The target, an AbrB family transcriptional regulator from Marinoscillum (possibly a single domain of it): MAKRLVRILPEKIADHFQGDQYLSFVSHDATVTLATPLSLKSDTLKVKNTKGHILHLPLAQLDEIWAEVKAE

The starting binder, a nanobody of 126 residues: QVQLVESGGGLVQAGGSLRLSCAASGRTDSIFFMGWFRQAQGKEREFVATIIWISGSSYYTNSVKGRFTISRDDATNTVYLQMNSLKPEDTAIYYCAAIDSFENINLTRPSNYNYWGQGTQVTVSS

Structure prediction before any mutation:
Amino acid sequence: MAKRLVRILPEKIADHFQGDQYLSFVSHDATVTLATPLSLKSDTLKVKNTKGHILHLPLAQLDEIWAEVKAE
Amino acid sequence: QVQLVESGGGLVQAGGSLRLSCAASGRTDSIFFMGWFRQAQGKEREFVATIIWISGSSYYTNSVKGRFTISRDDATNTVYLQMNSLKPEDTAIYYCAAIDSFENINLTRPSNYNYWGQGTQVTVSS
Repeated sequence: MAKRLVRILPEKIADHFQGDQYLSFVSHDATVTLATPLSLKSDTLKVKNTKGHILHLPLAQLDEIWAEVKAE
Repeated sequence: QVQLVESGGGLVQAGGSLRLSCAASGRTDSIFFMGWFRQAQGKEREFVATIIWISGSSYYTNSVKGRFTISRDDATNTVYLQMNSLKPEDTAIYYCAAIDSFENINLTRPSNYNYWGQGTQVTVSS
């Protein structure tokens, strides 16, 4: 099955707090974080990565957010 | 299995230009990031540029910003590095590299890249 990537706007990130879907967060320094978004507080996104670690990603440091959408 | 093949290296005078190509073949549908690294004699392999395949967004090391441009051609699964205003300090073996994983990674770190080409020599004479 082919997968598609969809850009997630930062202002719509809260729509993804309820799922267990991993998103790809690309930062200004070329760091890529694969994680489930948990919450947003004071413009800092709390996420849980694929190893279960909690990370805090300031929105100001993010360039892109991507989600995989299953093609049917 | 992904195979990467670089081409376009050579000898050029300072101030000149070269365009490197990296053709990807095999299971390329799993490749998300492609980039260029270089290694000068006696030095460690260093980051030059990377491109995010889906968005076309690119990242560069500071010493090449404004002179080098990374680009992609989806139809041919090829990444290019246009190198302008070349300097003797750009002399190195240039390697194409690719990543097929989504783990937490830093695109400037060679150890995060799964696939590597054979390298192509770029020599810039003064």

The site consists mostly of the target's β-strands. It offers hydrophobic side chains (Leu5, Val26, Val32, Trp66), an acidic pair (Asp63, Glu64), and backbone along Ala30 to Leu34 that hydrogen-bonds to the binder's CDR3 loop. Residues are numbered sequentially along each chain, not by an antibody scheme. All structures and binding changes described here are computed predictions, not observations.

The first round changes binder serine 57, a CDR2 residue hydrogen-bonded to target Glu64, to arginine. Predicted affinity is higher than for the starting sequence. Arginine forms salt bridges with target Asp63 and Glu64, which apparently outweigh its closeness to the target's positively charged Arg7. This variant becomes the parent sequence, the best so far, on which further substitutions are made.

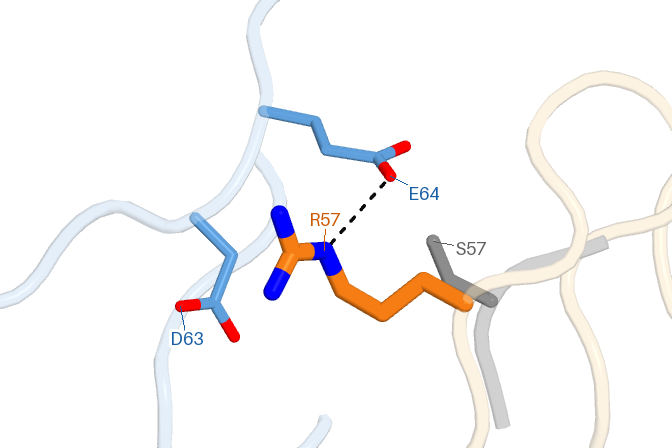
Serine 57 to arginine, with the old side chain in gray, the new one in orange, and target Asp63 and Glu64 in blue. Only one of the repeated predictions is pictured each time, with dashes for its possible hydrogen bonds; only those that persist from model to model count as bonds in the text.

The next round combines isoleucine 52 to asparagine in CDR2 with leucine 107 to tyrosine in CDR3. Ile52 touches target Val26, while Leu107 lies against target Ala30 and Val32. Modelled binding is much weaker than the parent's. Asn52 finds no lasting partner, and Tyr107 keeps the backbone hydrogen bond to Ala30 but leaves Val32. Lost hydrophobic contact is a likely cause, though neither substitution can be singled out.

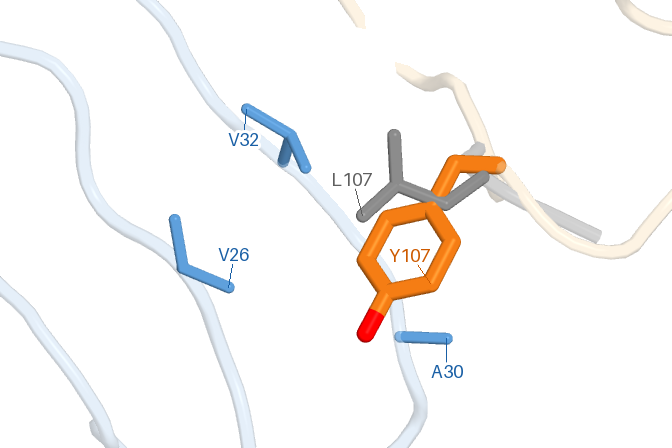
Leucine 107 to tyrosine, with target Val26, Ala30 and Val32.

Leucine 107 to histidine follows, together with glutamate 103 to isoleucine. Binder Glu103 only grazes target Val32 and Leu34. With this pair, predicted binding comes out far below the parent's. Ile103 remains marginal, and His107 keeps its backbone bond but no longer rests against target Ala30. The polar ring may fit poorly, although position 103 could contribute.

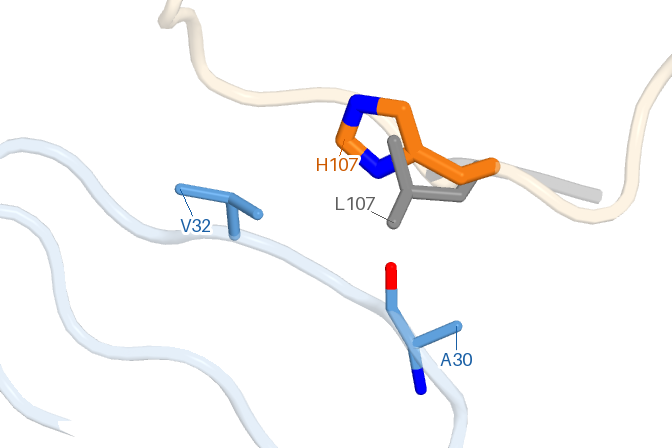
Leucine 107 to histidine, with target Ala30 and Val32.

Serine 55 to glycine removes a CDR2 hydroxyl that hydrogen-bonds to target Glu64. The substitution is predicted to be roughly affinity-neutral, and the parent stays. Glycine makes no steady contact, while new hydrogen bonds appear in CDR3. The serine's bond seems dispensable, or is offset by these gains.

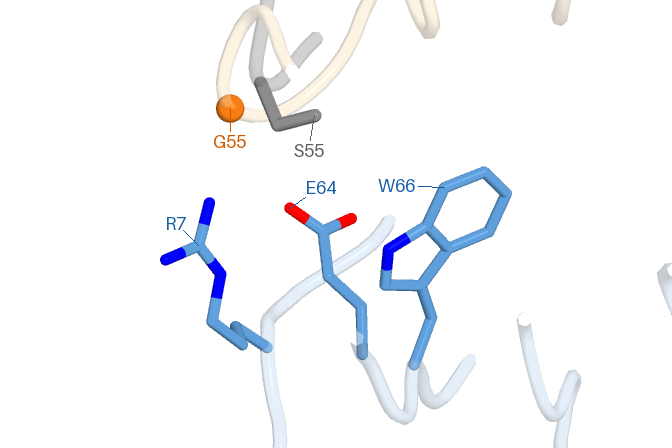
Serine 55 to glycine, with target Arg7, Glu64 and Trp66.

Phenylalanine 102 to methionine replaces a CDR3 ring that contacts target Leu5 and Ser24. In the model, this stabilizes the complex. Methionine keeps only the Ser24 contact, and binder Asn106 gains a hydrogen bond to target Thr31. A flexible side chain may let the loop settle better, but the contacts give no clear explanation. Met102 joins the parent sequence.

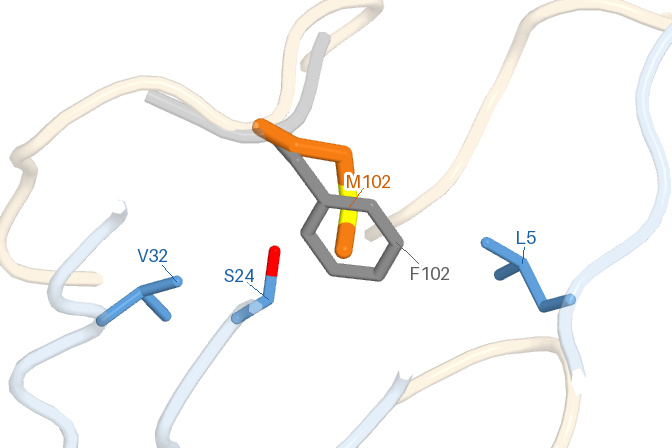
Phenylalanine 102 to methionine, with target Leu5, Ser24 and Val32.

Isoleucine 54, which sits in CDR2 against target Leu5 and Trp66, is changed to leucine. Computed affinity is similar to the parent's. Leucine reaches the same residues, suggesting that this hydrophobic patch accepts either shape. The parent retains isoleucine.

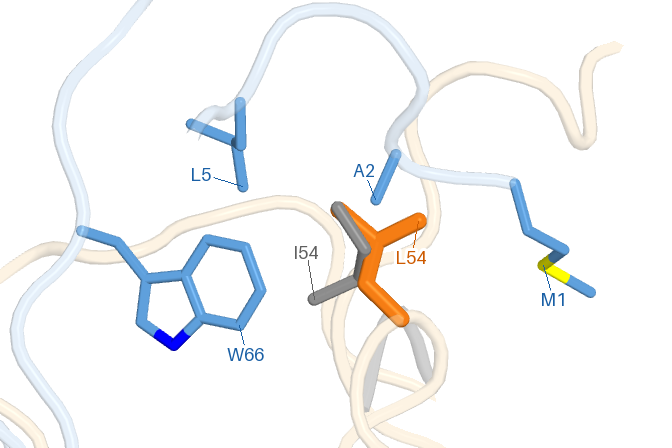
Isoleucine 54 to leucine, with target Met1, Ala2, Leu5 and Trp66.

The next round pairs phenylalanine 32 to lysine with arginine 57 to serine. Binder Phe32, in CDR1, touches target Leu5, and Arg57 engages the acidic pair. Predicted binding is weaker than the parent's. Lysine still reaches Leu5, but serine offers only a hydrogen bond to Glu64, so the missing salt bridges are a plausible cause.

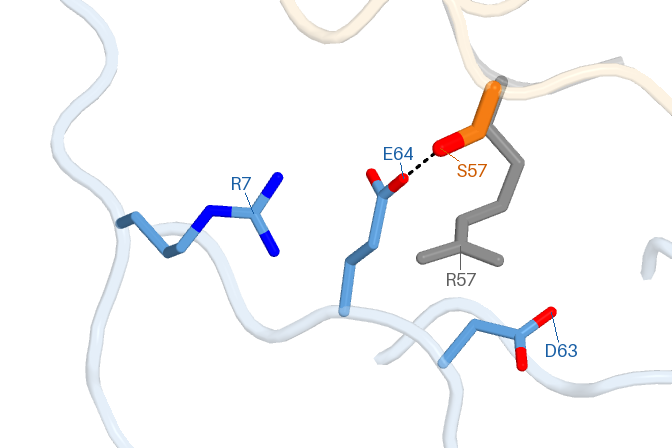
Arginine 57 to serine, with target Arg7, Asp63 and Glu64.

Arginine 57 to serine is then made alone, again removing the side chain that bridges to the acidic pair. Modelled binding comes out weaker than the parent's. Ser57 bonds to target Glu64, and new binder contacts with target Met1 do not compensate. The reversion thus suffices for a loss without Lys32, supporting the value of the salt bridges.

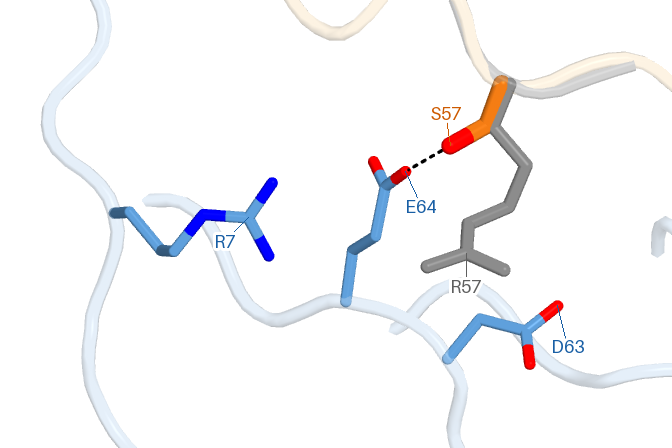
Arginine 57 to serine as a single substitution, with target Arg7, Asp63 and Glu64.

Serine 55 to tyrosine puts a large ring in place of the small hydrogen-bonding partner of target Glu64. The change is predicted to reduce affinity sharply. Tyrosine reaches target Leu5, Ser24 and Trp66, but binder Ile54 loses Trp66, and binder Ile105 and Leu107 lose packing against target Val32 and Ala30, respectively. Since glycine is tolerated here, bulk probably pushes the binder out of register.

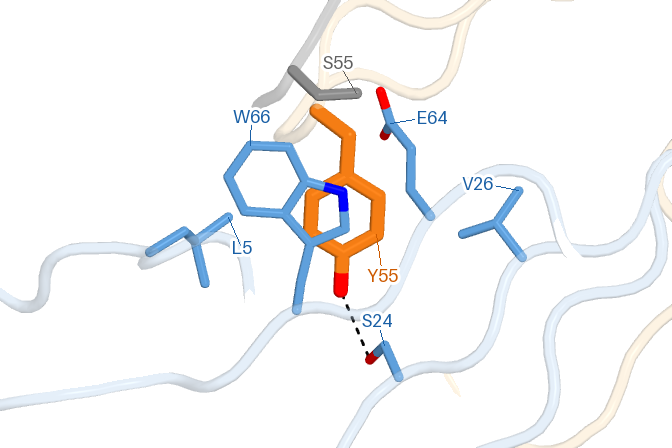
Serine 55 to tyrosine, with the old binder laid onto the new pose, beside target Leu5, Ser24, Val26, Glu64 and Trp66.

Asparagine 106, hydrogen-bonded from CDR3 to target Thr31, is changed to aspartate. The modelled complex is about as stable as before. Aspartate touches Thr31 without the hydrogen bond, which therefore seems to matter little. The parent is kept.

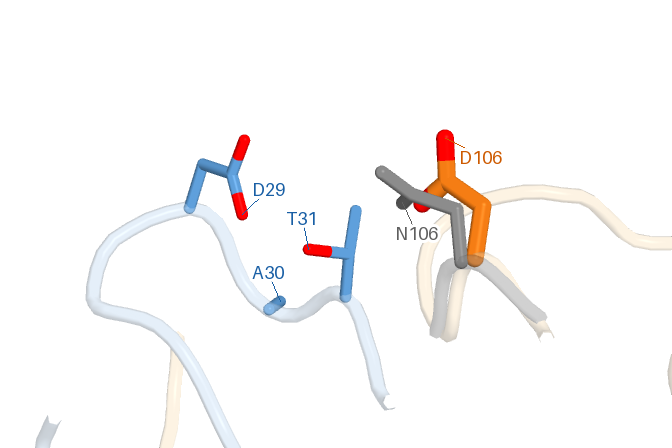
Asparagine 106 to aspartate, with target Asp29, Ala30 and Thr31.

Tyrosine 59 to phenylalanine alters a CDR2 residue that lies against target Val26, His28 and Ala30 and hydrogen-bonds to Asp63 and the Ser27 backbone. Predicted affinity is lower than the parent's. The ring stays against Val26, His28 and Ala30, but the hydrogen bonds vanish, as does the salt bridge from binder Arg57 to target Glu64. The hydroxyl appears to help organize this polar cluster.

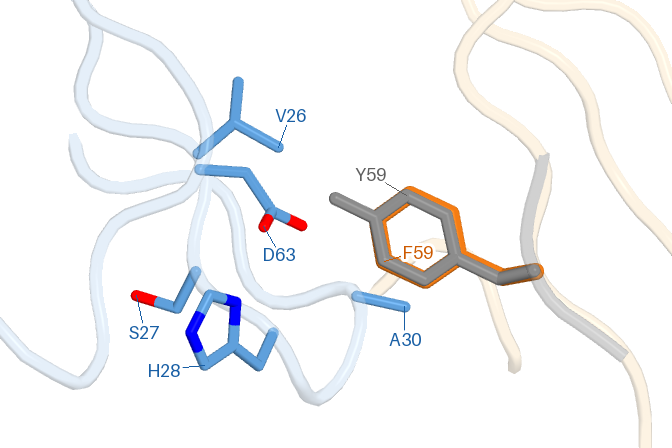
Tyrosine 59 to phenylalanine, with target Val26, Ser27, His28, Ala30 and Asp63.

Phenylalanine 32 to tyrosine comes next, with glutamate 103 to aspartate. The former residue rests on target Leu5, and the latter sits at the interface's margin. Computed binding is stronger than the parent's. Tyr32 keeps Leu5 and adds a hydrogen bond to target Glu68, while Asp103 stays peripheral. The new bond may explain the gain, but neither change is tested alone. Both are carried forward.

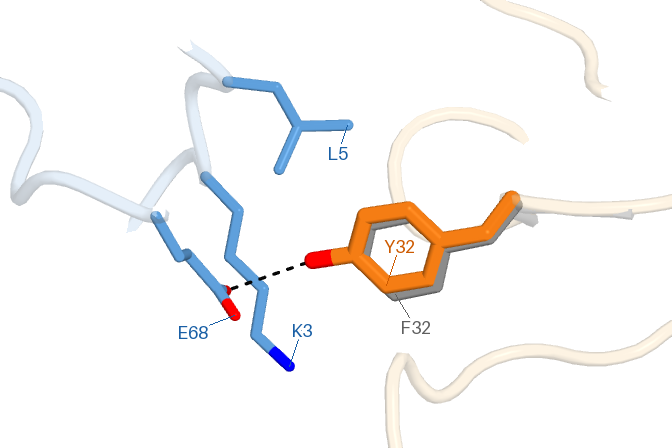
Phenylalanine 32 to tyrosine, with target Lys3, Leu5 and Glu68.

Two CDR3 substitutions follow, aspartate 100 to threonine and isoleucine 105 to leucine. Asp100 has no steady target contact, whereas Ile105 meets target Val32 through both backbone and side chain. Predicted binding comes out stronger than the parent's. Thr100 stays clear of the target, Leu105 preserves the Val32 contacts, and binder Met102 now reaches target Leu34. The loop may be seated better, though the credit cannot be divided. Both enter the parent sequence.

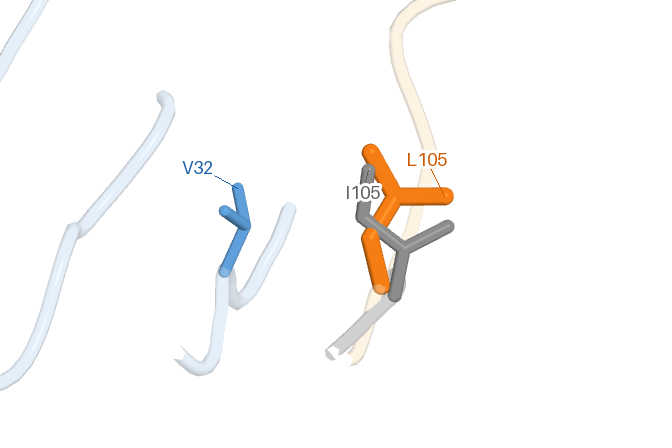
Isoleucine 105 to leucine, with target Val32.

Isoleucine 52 to threonine and tyrosine 59 to methionine replace the binder residues covering target Val26. The pair is predicted to be strongly affinity-reducing. Thr52 bonds to target Glu64, Met59 retains only target Ala30, and binder Arg57 loses Glu64. Uncovering Val26 and disturbing the polar cluster probably both count.

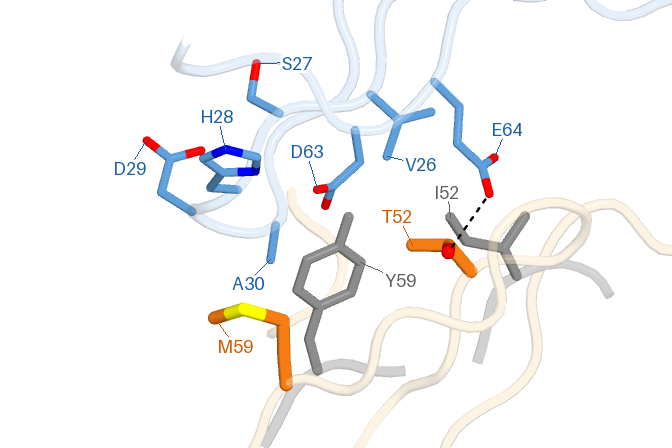
Tyrosine 59 to methionine and isoleucine 52 to threonine, with target Val26 through Ala30, Asp63 and Glu64.

Leucine 107 to serine shortens the side chain lying against target Ala30 and Val32. In the model, this greatly destabilizes the complex. Serine keeps the backbone bond to Ala30 and adds a side-chain bond there, but the hydrophobic packing disappears. As with tyrosine and histidine, backbone pairing survives, suggesting that leucine's fit against both residues is what matters.

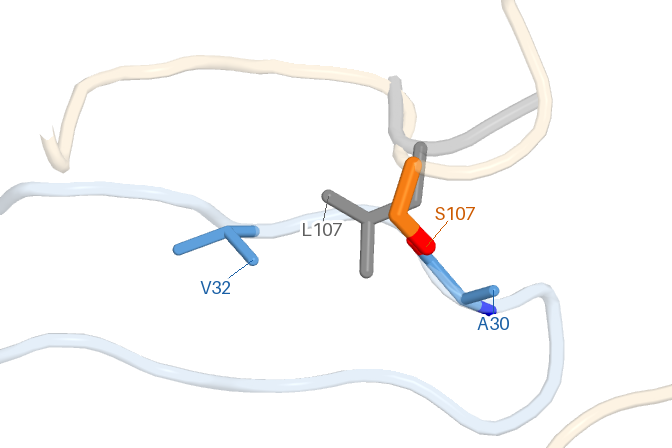
Leucine 107 to serine, with target Ala30 and Val32.

Tyrosine 32 to glutamine is combined with methionine 102 to glutamine. Binder Tyr32 contacts target Lys3, Leu5 and Glu68, and Met102 contacts target Ser24 and Leu34. Predicted affinity is far lower than the parent's. Both glutamines merely brush the target, so polar amides seem poor replacements for these packing groups, although their separate costs are unknown.

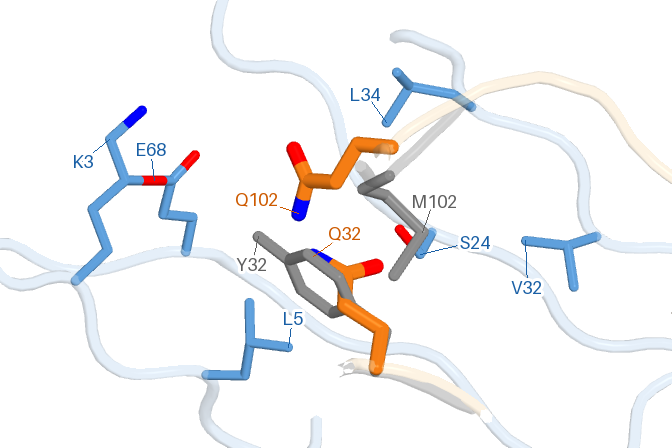
Methionine 102 to glutamine and tyrosine 32 to glutamine, with target Lys3, Leu5, Ser24, Val32, Leu34 and Glu68.

Asparagine 104 to leucine replaces a CDR3 amide hydrogen-bonded to target Thr50 and the Leu34 backbone. Modelled binding is much weaker than the parent's. Leucine touches target Thr33 instead and cannot supply those bonds, which probably anchor this part of the loop.

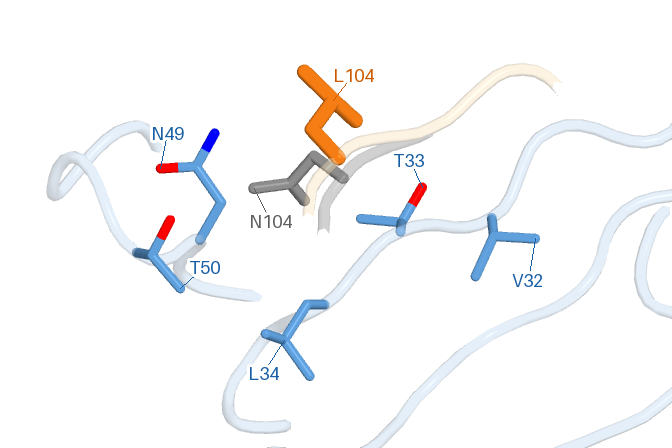
Asparagine 104 to leucine, with target Val32, Thr33, Leu34, Asn49 and Thr50.

The best design carries Tyr32, Arg57, Thr100, Met102, Asp103 and Leu105, and is predicted to bind far better than the starting nanobody, with a confidently modelled interface. Its sequence is: QVQLVESGGGLVQAGGSLRLSCAASGRTDSIYFMGWFRQAQGKEREFVATIIWISGRSYYTNSVKGRFTISRDDATNTVYLQMNSLKPEDTAIYYCAAITSMDNLNLTRPSNYNYWGQGTQVTVSS

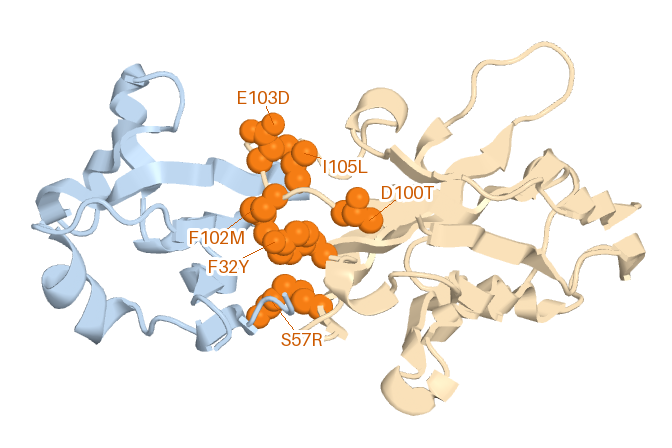
The final complex, with the target in pale blue, the binder in pale orange, and side chains that differ from the start as orange spheres.

Against this target, the predictions favor a CDR3 whose backbone pairs with target Ala30 and Val32, with leucine at binder position 107 covering both, an aliphatic residue at 105, methionine at 102 and a hydrogen-bonding asparagine at 104. In CDR2 they favor Arg57 and the Tyr59 hydroxyl facing the target's acidic pair, and isoleucine or leucine at 54 against target Leu5 and Trp66. Paired substitutions lend weaker support to binder Ile52 over target Val26 and binder Tyr32 beside target Glu68. Binder position 106 accepts asparagine or aspartate. The predictions disfavor bulk at binder position 55, a hydrophobic replacement for Asn104, and polar side chains in place of those that cover the target's hydrophobic surface.